The target is a heavy metal-associated domain-containing protein from an uncultured Gilvimarinus species.

Target sequence: MNNDIVSNTTEVKARGCCCAKPSQAKAGGGSSPSTDKDTPVYKLSVKGAHCGGCKARIEQALSSVAGVTGATMDLESGIALVSGSVAAEALLEALDGANYSASIID

Starting minibinder: PMRAAYRRSLAEADDPIVRADIDYAYELYERYRDSLSVDELRAMLRREFSYIIDDNRRNGEEKNIPFIERVMERFINGVN

Structure prediction before any mutation:
Amino acid sequence: MNNDIVSNTTEVKARGCCCAKPSQAKAGGGSSPSTDKDTPVYKLSVKGAHCGGCKARIEQALSSVAGVTGATMDLESGIALVSGSVAAEALLEALDGANYSASIID
Amino acid sequence: PMRAAYRRSLAEADDPIVRADIDYAYELYERYRDSLSVDELRAMLRREFSYIIDDNRRNGEEKNIPFIERVMERFINGVN
């Protein structure tokens, strides 16, 4: 007469481990066809960038973010274009760390 | 006179960031030299150099500021 009064094993909830691995598509590769059409482009409105040194600092800060493949700052428009496999938050944090205020343009 | 100020300032600059600052300031002068008066060109250059100084200060590059001020004076004095 013994029923399964006891559930056998409770499902373990080993969640919370976030896979912090970079999803580095470029590491897979060498053999990937290079098309610039596959490269995401972010547009960032950067405030306070009025000098050539600002342009250089902004481009360096953005290029130092893992996954960025290109970064170009245009001082006349105040817009930076960033390509790569990268989160927009990482770009904004990099510019904030370099003392520039920026926002994503849709 | 402006070209000489520009070349001398580039030759003396060791920091690539400061060289980029000098390049852009000269580009602005070249862009507007035919449309602005001497006083307007000087005001524009003083404003641009104030941006350069503020940027260097915010980024802990205060060591560059005395040199940048010398470059500013050369540019201002070079405006005809």

The structures and binding effects described here, however plausible, are computed rather than measured.

Would we regret ordering the binder with P to S at position 16? Not really; predicted binding is about the same. The proline has no steady target contact, and serine only grazes the target's Q60. The starting sequence remains our working design.

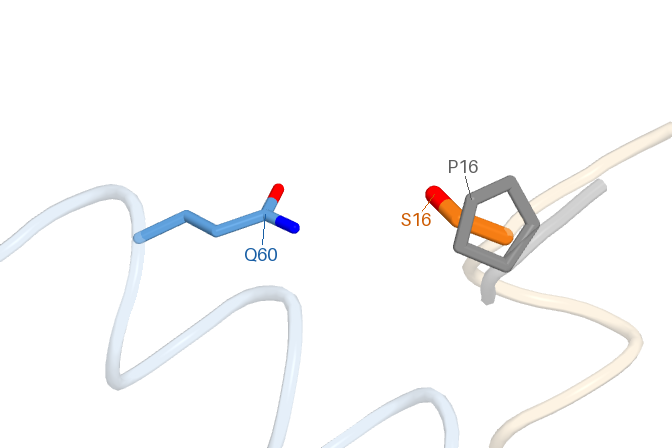
P to S at position 16 beside target Q60, with the old side chain gray, the new one orange and the target blue. Here and below, any dashes link polar atoms that lie close in one sampled model; a bond that most other predictions lack is treated as absent in the text.

What affinity change should we expect from Y to G at position 51 with N to L at position 59? A large decrease. The binder's Y51 rests against target H50, and its N59 against target R57, but the variant cannot be placed reliably on the target. Glycine removes the ring and may loosen the helix, though either mutation could be responsible.

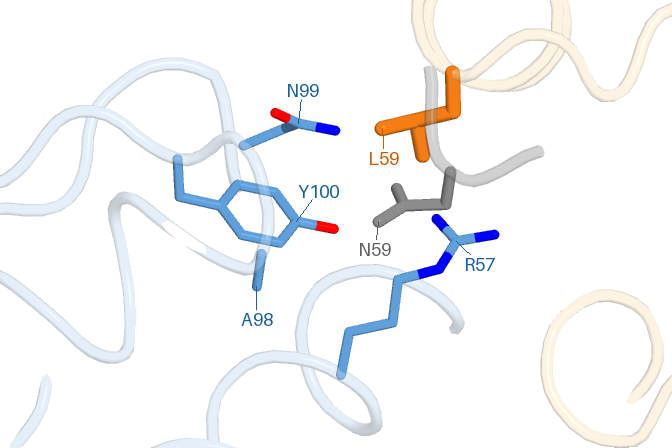
N to L at position 59, with target R57, A98, N99 and Y100.

Imagine changing only R to K at position 31 and E to Q at position 48. How would affinity compare? It is predicted to be roughly unchanged. Lysine preserves the salt bridge to target E76, while glutamine trades packing against target C51 for a hydrogen bond to the backbone of target H50. Neither is kept.

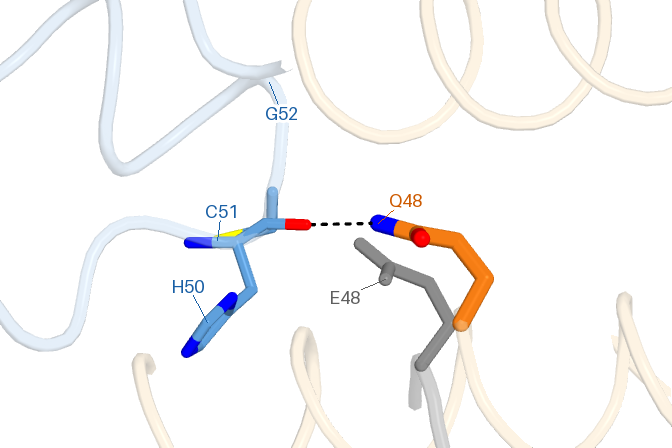
E to Q at position 48, with target H50, C51 and G52.

What is the likely outcome of D to N at position 21, R to K at position 31, I to A at position 52 and D to L at position 55? Predicted binding is greatly impaired, with no dependable bound arrangement. In the working design, D21 bonds to the backbone of target G53, R31 pairs with target E76, I52 lies against target C51, and D55 engages target C51, C54, R57 and Y100. With so much disturbed, we cannot single out a cause.

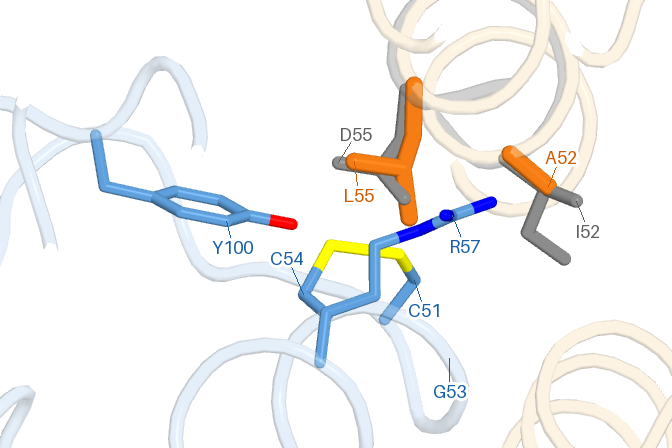
D to L at position 55 and I to A at position 52, laid onto the earlier pose, with target C51, C54, R57 and Y100.

Would we regret ordering D to A at position 55 alone? Not really; modelled binding holds about level. Alanine gives up the salt bridge to target R57 and the hydrogen bond to target Y100, and only brushes the surface. Those bonds apparently add little overall, perhaps because burying a charge has its own cost. The working design keeps D55.

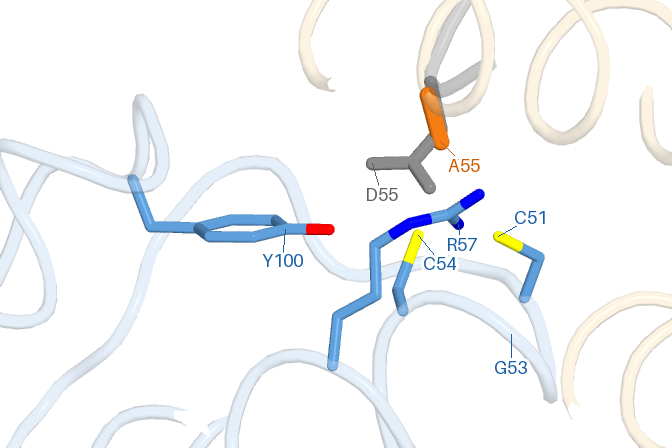
D to A at position 55, with target C51, C54, R57 and Y100.

What is the expected affinity change for Y to R at position 51 with E to K at position 61? A decrease. Position 51 still meets target H50, and position 61 still skims target R57, so the contacts explain little. Added positive charge near that arginine may be unfavorable.

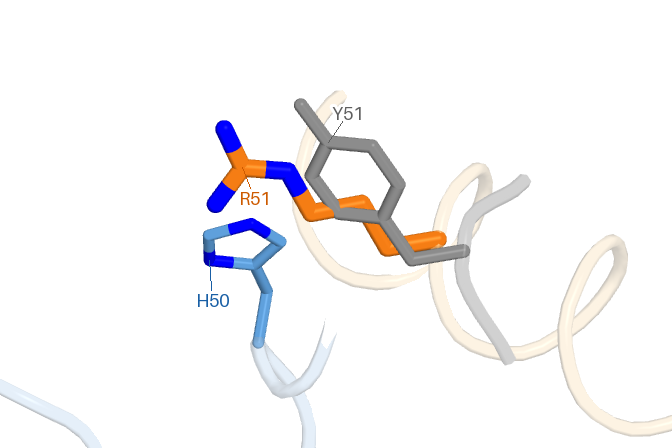
Y to R at position 51, with target H50.

Suppose the only mutation is E to K at position 48. How would affinity compare with the working design's? It is predicted to be lower. Lysine keeps the contact with target C51 and adds both packing and a backbone hydrogen bond at target H50. These gains do not explain the loss; the charge reversal might.

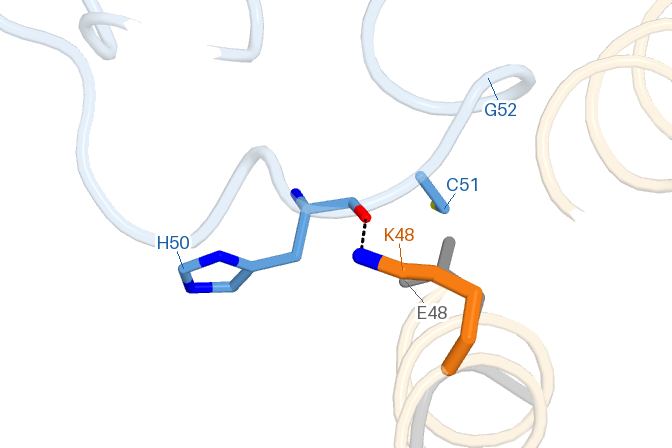
E to K at position 48, with target H50, C51 and G52.

How should binding fare with E to Q at position 48 and N to H at position 56? It is predicted to improve, and this variant becomes the working design. Q48 again exchanges packing at target C51 for a bond to the backbone of target H50, while position 56 hardly reaches target R57 before or after. Since Q48 brought no gain alongside K31, we can credit only the pair.

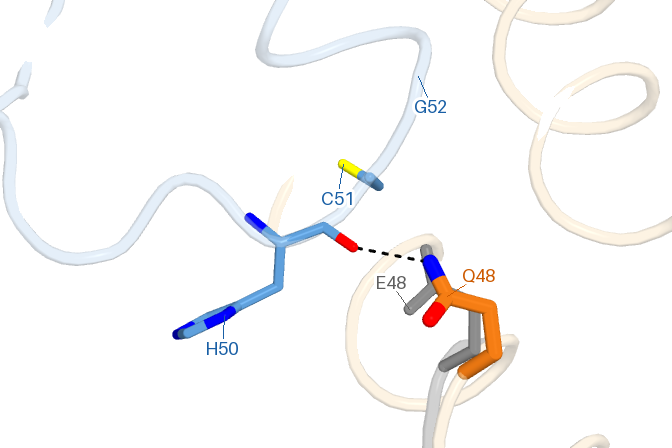
E to Q at position 48, with target H50, C51 and G52.

Would we regret ordering N to Q at position 59? No, predicted binding improves, and the mutation is carried forward. Glutamine stays against target R57 and adds hydrogen bonds to target N99 and the backbone of target A98. One extra methylene seems to bring the amide within reach of both.

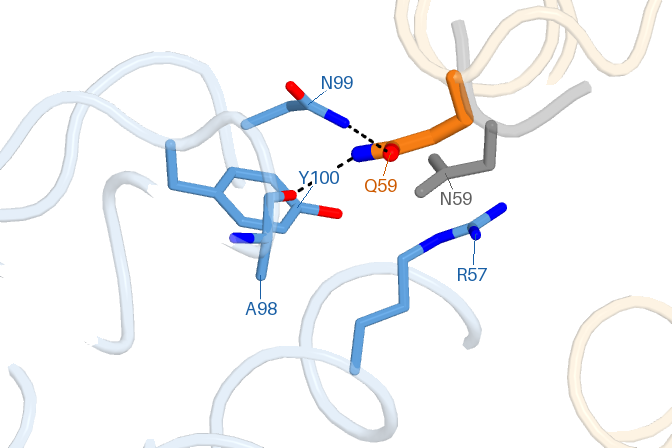
N to Q at position 59, with target R57, A98, N99 and Y100.

What affinity change do we expect from L to F at position 45, K to Y at position 63, M to K at position 72 and G to A at position 78? An increase, and all four join the working design. None has a steady target contact before or after, yet the binder's R58 now settles against target N99. The helices may have shifted subtly, but no single mutation can claim the effect.

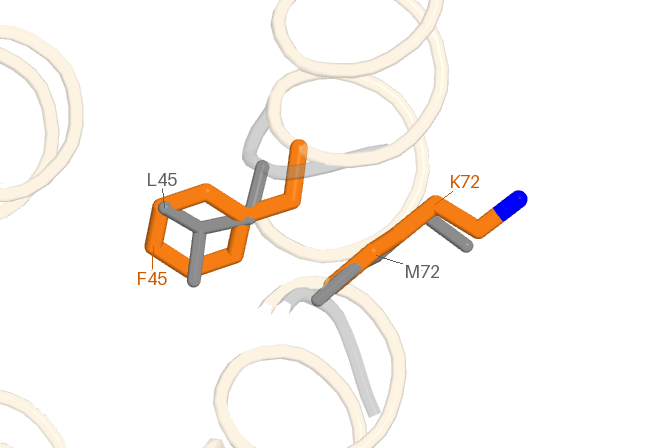
L to F at position 45 and M to K at position 72, with no target residue close enough to draw.

Picture a variant with L to F at position 28 and I to M at position 52. How would its affinity compare? It is computed to be far lower. The positions remain in glancing contact with target E76 and C51, respectively, but the binder's A20 loses its packing against target G52. The new side chains may prop apart a close fit.

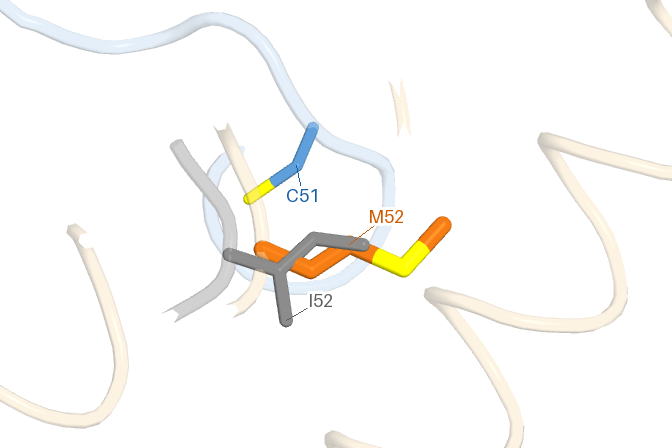
I to M at position 52, with target C51.

What outcome is likely for Q to H at position 48 with D to Y at position 55? Modelled binding is severely impaired. Histidine lies against target C51 instead of bonding to target H50, and tyrosine meets target C54 and R57 without aspartate's polar bonds. The binder's Y51 gains contacts, but its R58 leaves target N99 and its Q59 loses its hydrogen bonds. Alanine was tolerated at position 55 earlier, so bulk is a likelier problem there than lost charge.

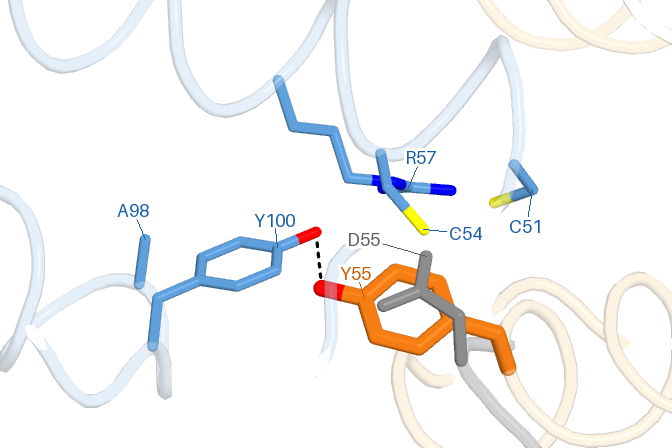
D to Y at position 55, with target C51, C54, R57 and Y100.

Would we regret ordering A to S at position 20 with Q to Y at position 59? Probably; predicted binding gets much worse. Serine still sits against target G52. Tyrosine keeps the contacts with target R57 and A98 and reaches target Y100, but the hydrogen bond to target N99 disappears, as does the binder's R58 contact there. Losing hold of N99 is one plausible cause.

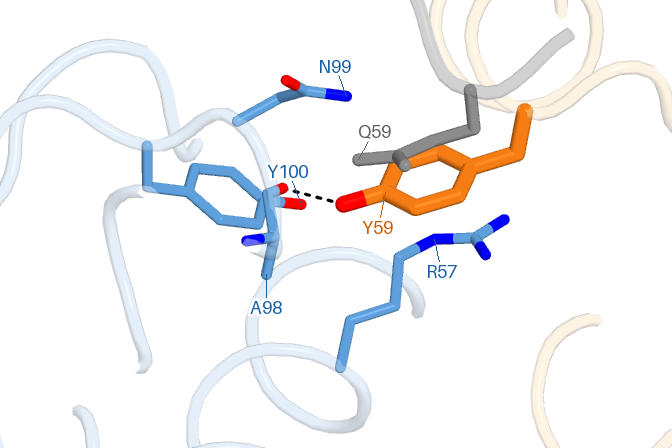
Q to Y at position 59, with target R57, A98, N99 and Y100.

What is the expected affinity change for Y to E at position 24? A large decrease. In the working design, the tyrosine covers target C51, G52 and L75 and hydrogen bonds to target E76. Glutamate retains only the G52 and L75 contacts. It presumably suits this largely nonpolar patch poorly and may repel E76.

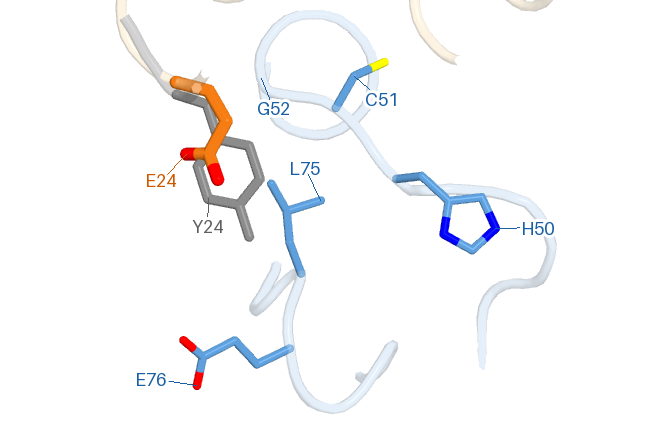
Y to E at position 24, with target C51, G52, L75 and E76.

Imagine only H to F at position 56. How would affinity compare? It is predicted to be comparable. Either ring just grazes target R57, and although the binder's Q59 gains packing against target N99 and a hydrogen bond to target Y100, no benefit follows. The working design keeps H56.

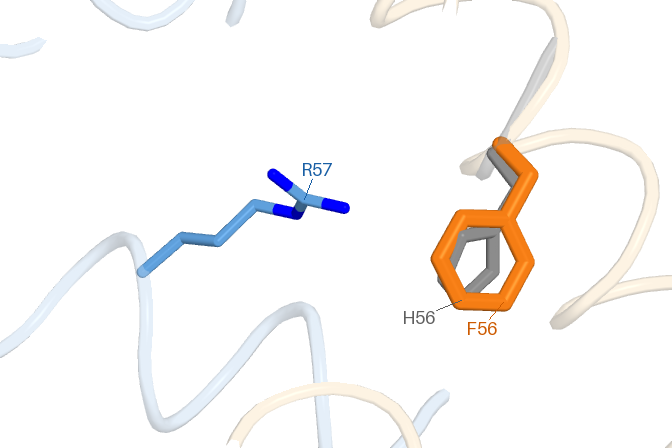
H to F at position 56, with the old binder laid onto the new pose beside target R57.

How should binding fare with Y to F at position 24, R to E at position 31, R to E at position 58 and Q to M at position 59? It is predicted to suffer greatly. F24 keeps the ring's packing but cannot hydrogen bond to target E76, and E31 turns a salt bridge with that residue into a meeting of like charges. E58 lets go of target N99, while M59 lies against target R57 and Y100 without glutamine's hydrogen bonds. Any of these could contribute.

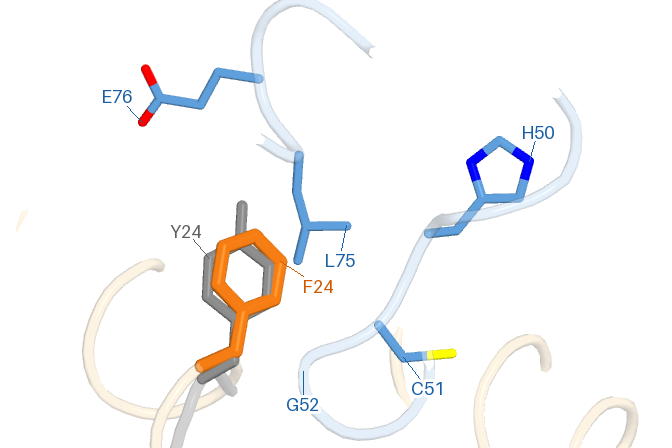
Y to F at position 24, with target C51, G52, L75 and E76.

Would we regret ordering I to E at position 17 with A to V at position 20? Probably; computed binding is far worse. Glutamate replaces isoleucine's packing against target G53 and R57 with a salt bridge to R57. Valine still meets target G52, but the binder's Y24 loses its bond to target E76. The new ion pair may not repay the lost packing, or valine may crowd the glycine.

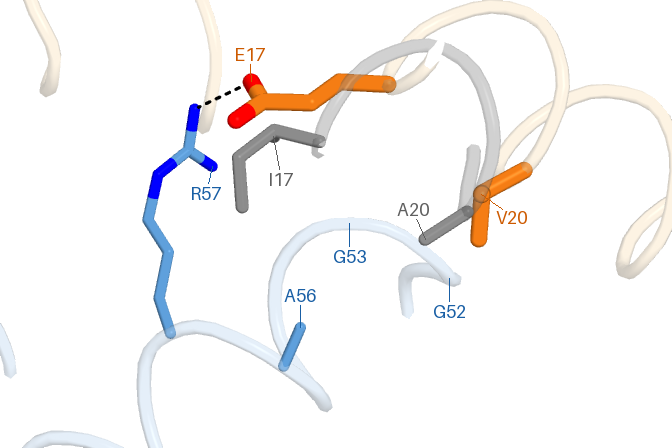
I to E at position 17 and A to V at position 20, with target G52, G53, A56 and R57.

What affinity change should we expect from A to M at position 4, V to A at position 38, Q to N at position 48 and Q to N at position 59? A large decrease. Positions 4 and 38 make no steady target contact, and N48 preserves the bond to target H50. N59 keeps only target R57, losing the bonds to A98 and N99, and the binder's R58 also leaves N99. This fits a need for glutamine's reach without isolating it.

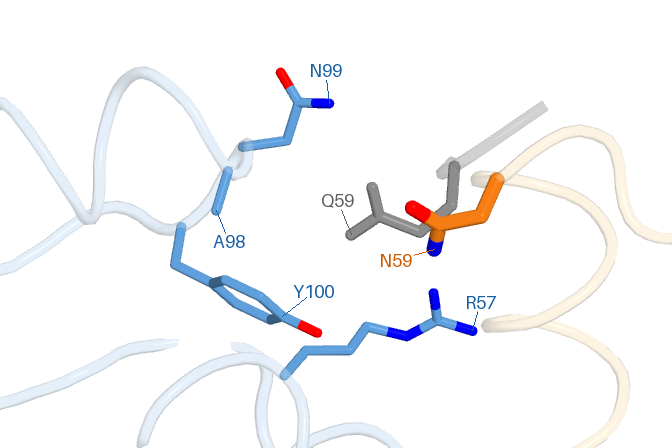
Q to N at position 59, with target R57, A98, N99 and Y100.

Suppose we change only Q to E at position 59. How would affinity compare? It is predicted to be far lower. Glutamate stays against target R57 and forms a salt bridge with it, but the hydrogen bonds to target A98 and N99 vanish. The two side chains are nearly the same size, so the amide's ability to donate hydrogen bonds probably matters more than the ion pair.

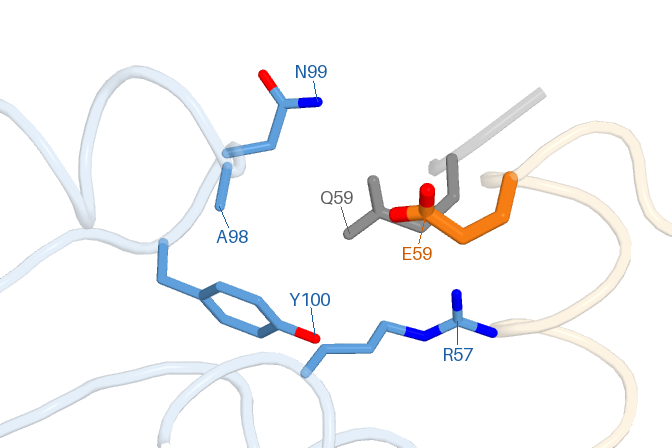
Q to E at position 59, with target R57, A98, N99 and Y100.

The best design overall carries F45, Q48, H56, Q59, Y63, K72 and A78. Its interface is modelled with confidence, and it is predicted to bind far better than the start.

Final sequence: PMRAAYRRSLAEADDPIVRADIDYAYELYERYRDSLSVDELRAMFRRQFSYIIDDHRRQGEEYNIPFIERVKERFINAVN

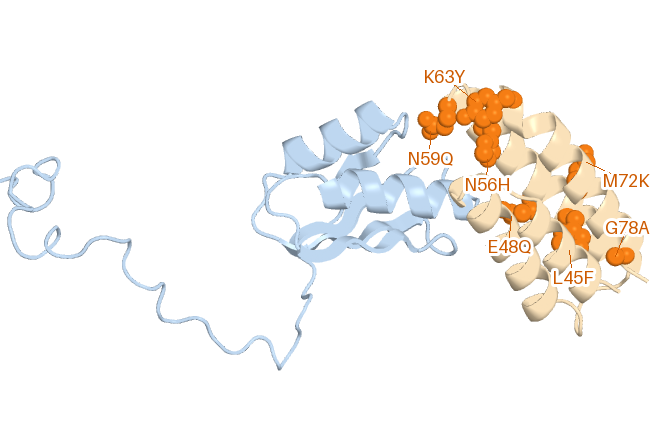
The whole final complex, with the target pale blue, the binder pale orange and side chains that differ from the start as orange spheres.

So what does this target want from a binder? The clearest preferences in the predictions are for tyrosine at position 24, covering target C51, G52 and L75, and glutamine at position 59, bonding to target A98 and N99. On less direct evidence, they favor nonpolar I17 and small A20 against the target's G53 and G52, a positive side chain at position 31 facing target E76, and a neutral amide at position 48 beside the backbone of target H50. The binder's D21, Y51, D55, R58 and E61 complete the interface, with D55 and E61 both pairing with target R57, although alanine served about as well at position 55 in the starting design.

The predictions discourage glutamate at positions 24 and 59 and lysine at position 48. Variants that combine mutations also caution against extra bulk at positions 20, 28 and 55. Above all, they favor preserving the close fit around the target's glycines and the hydrogen bonds to its A98 and N99 over trading either for a new salt bridge.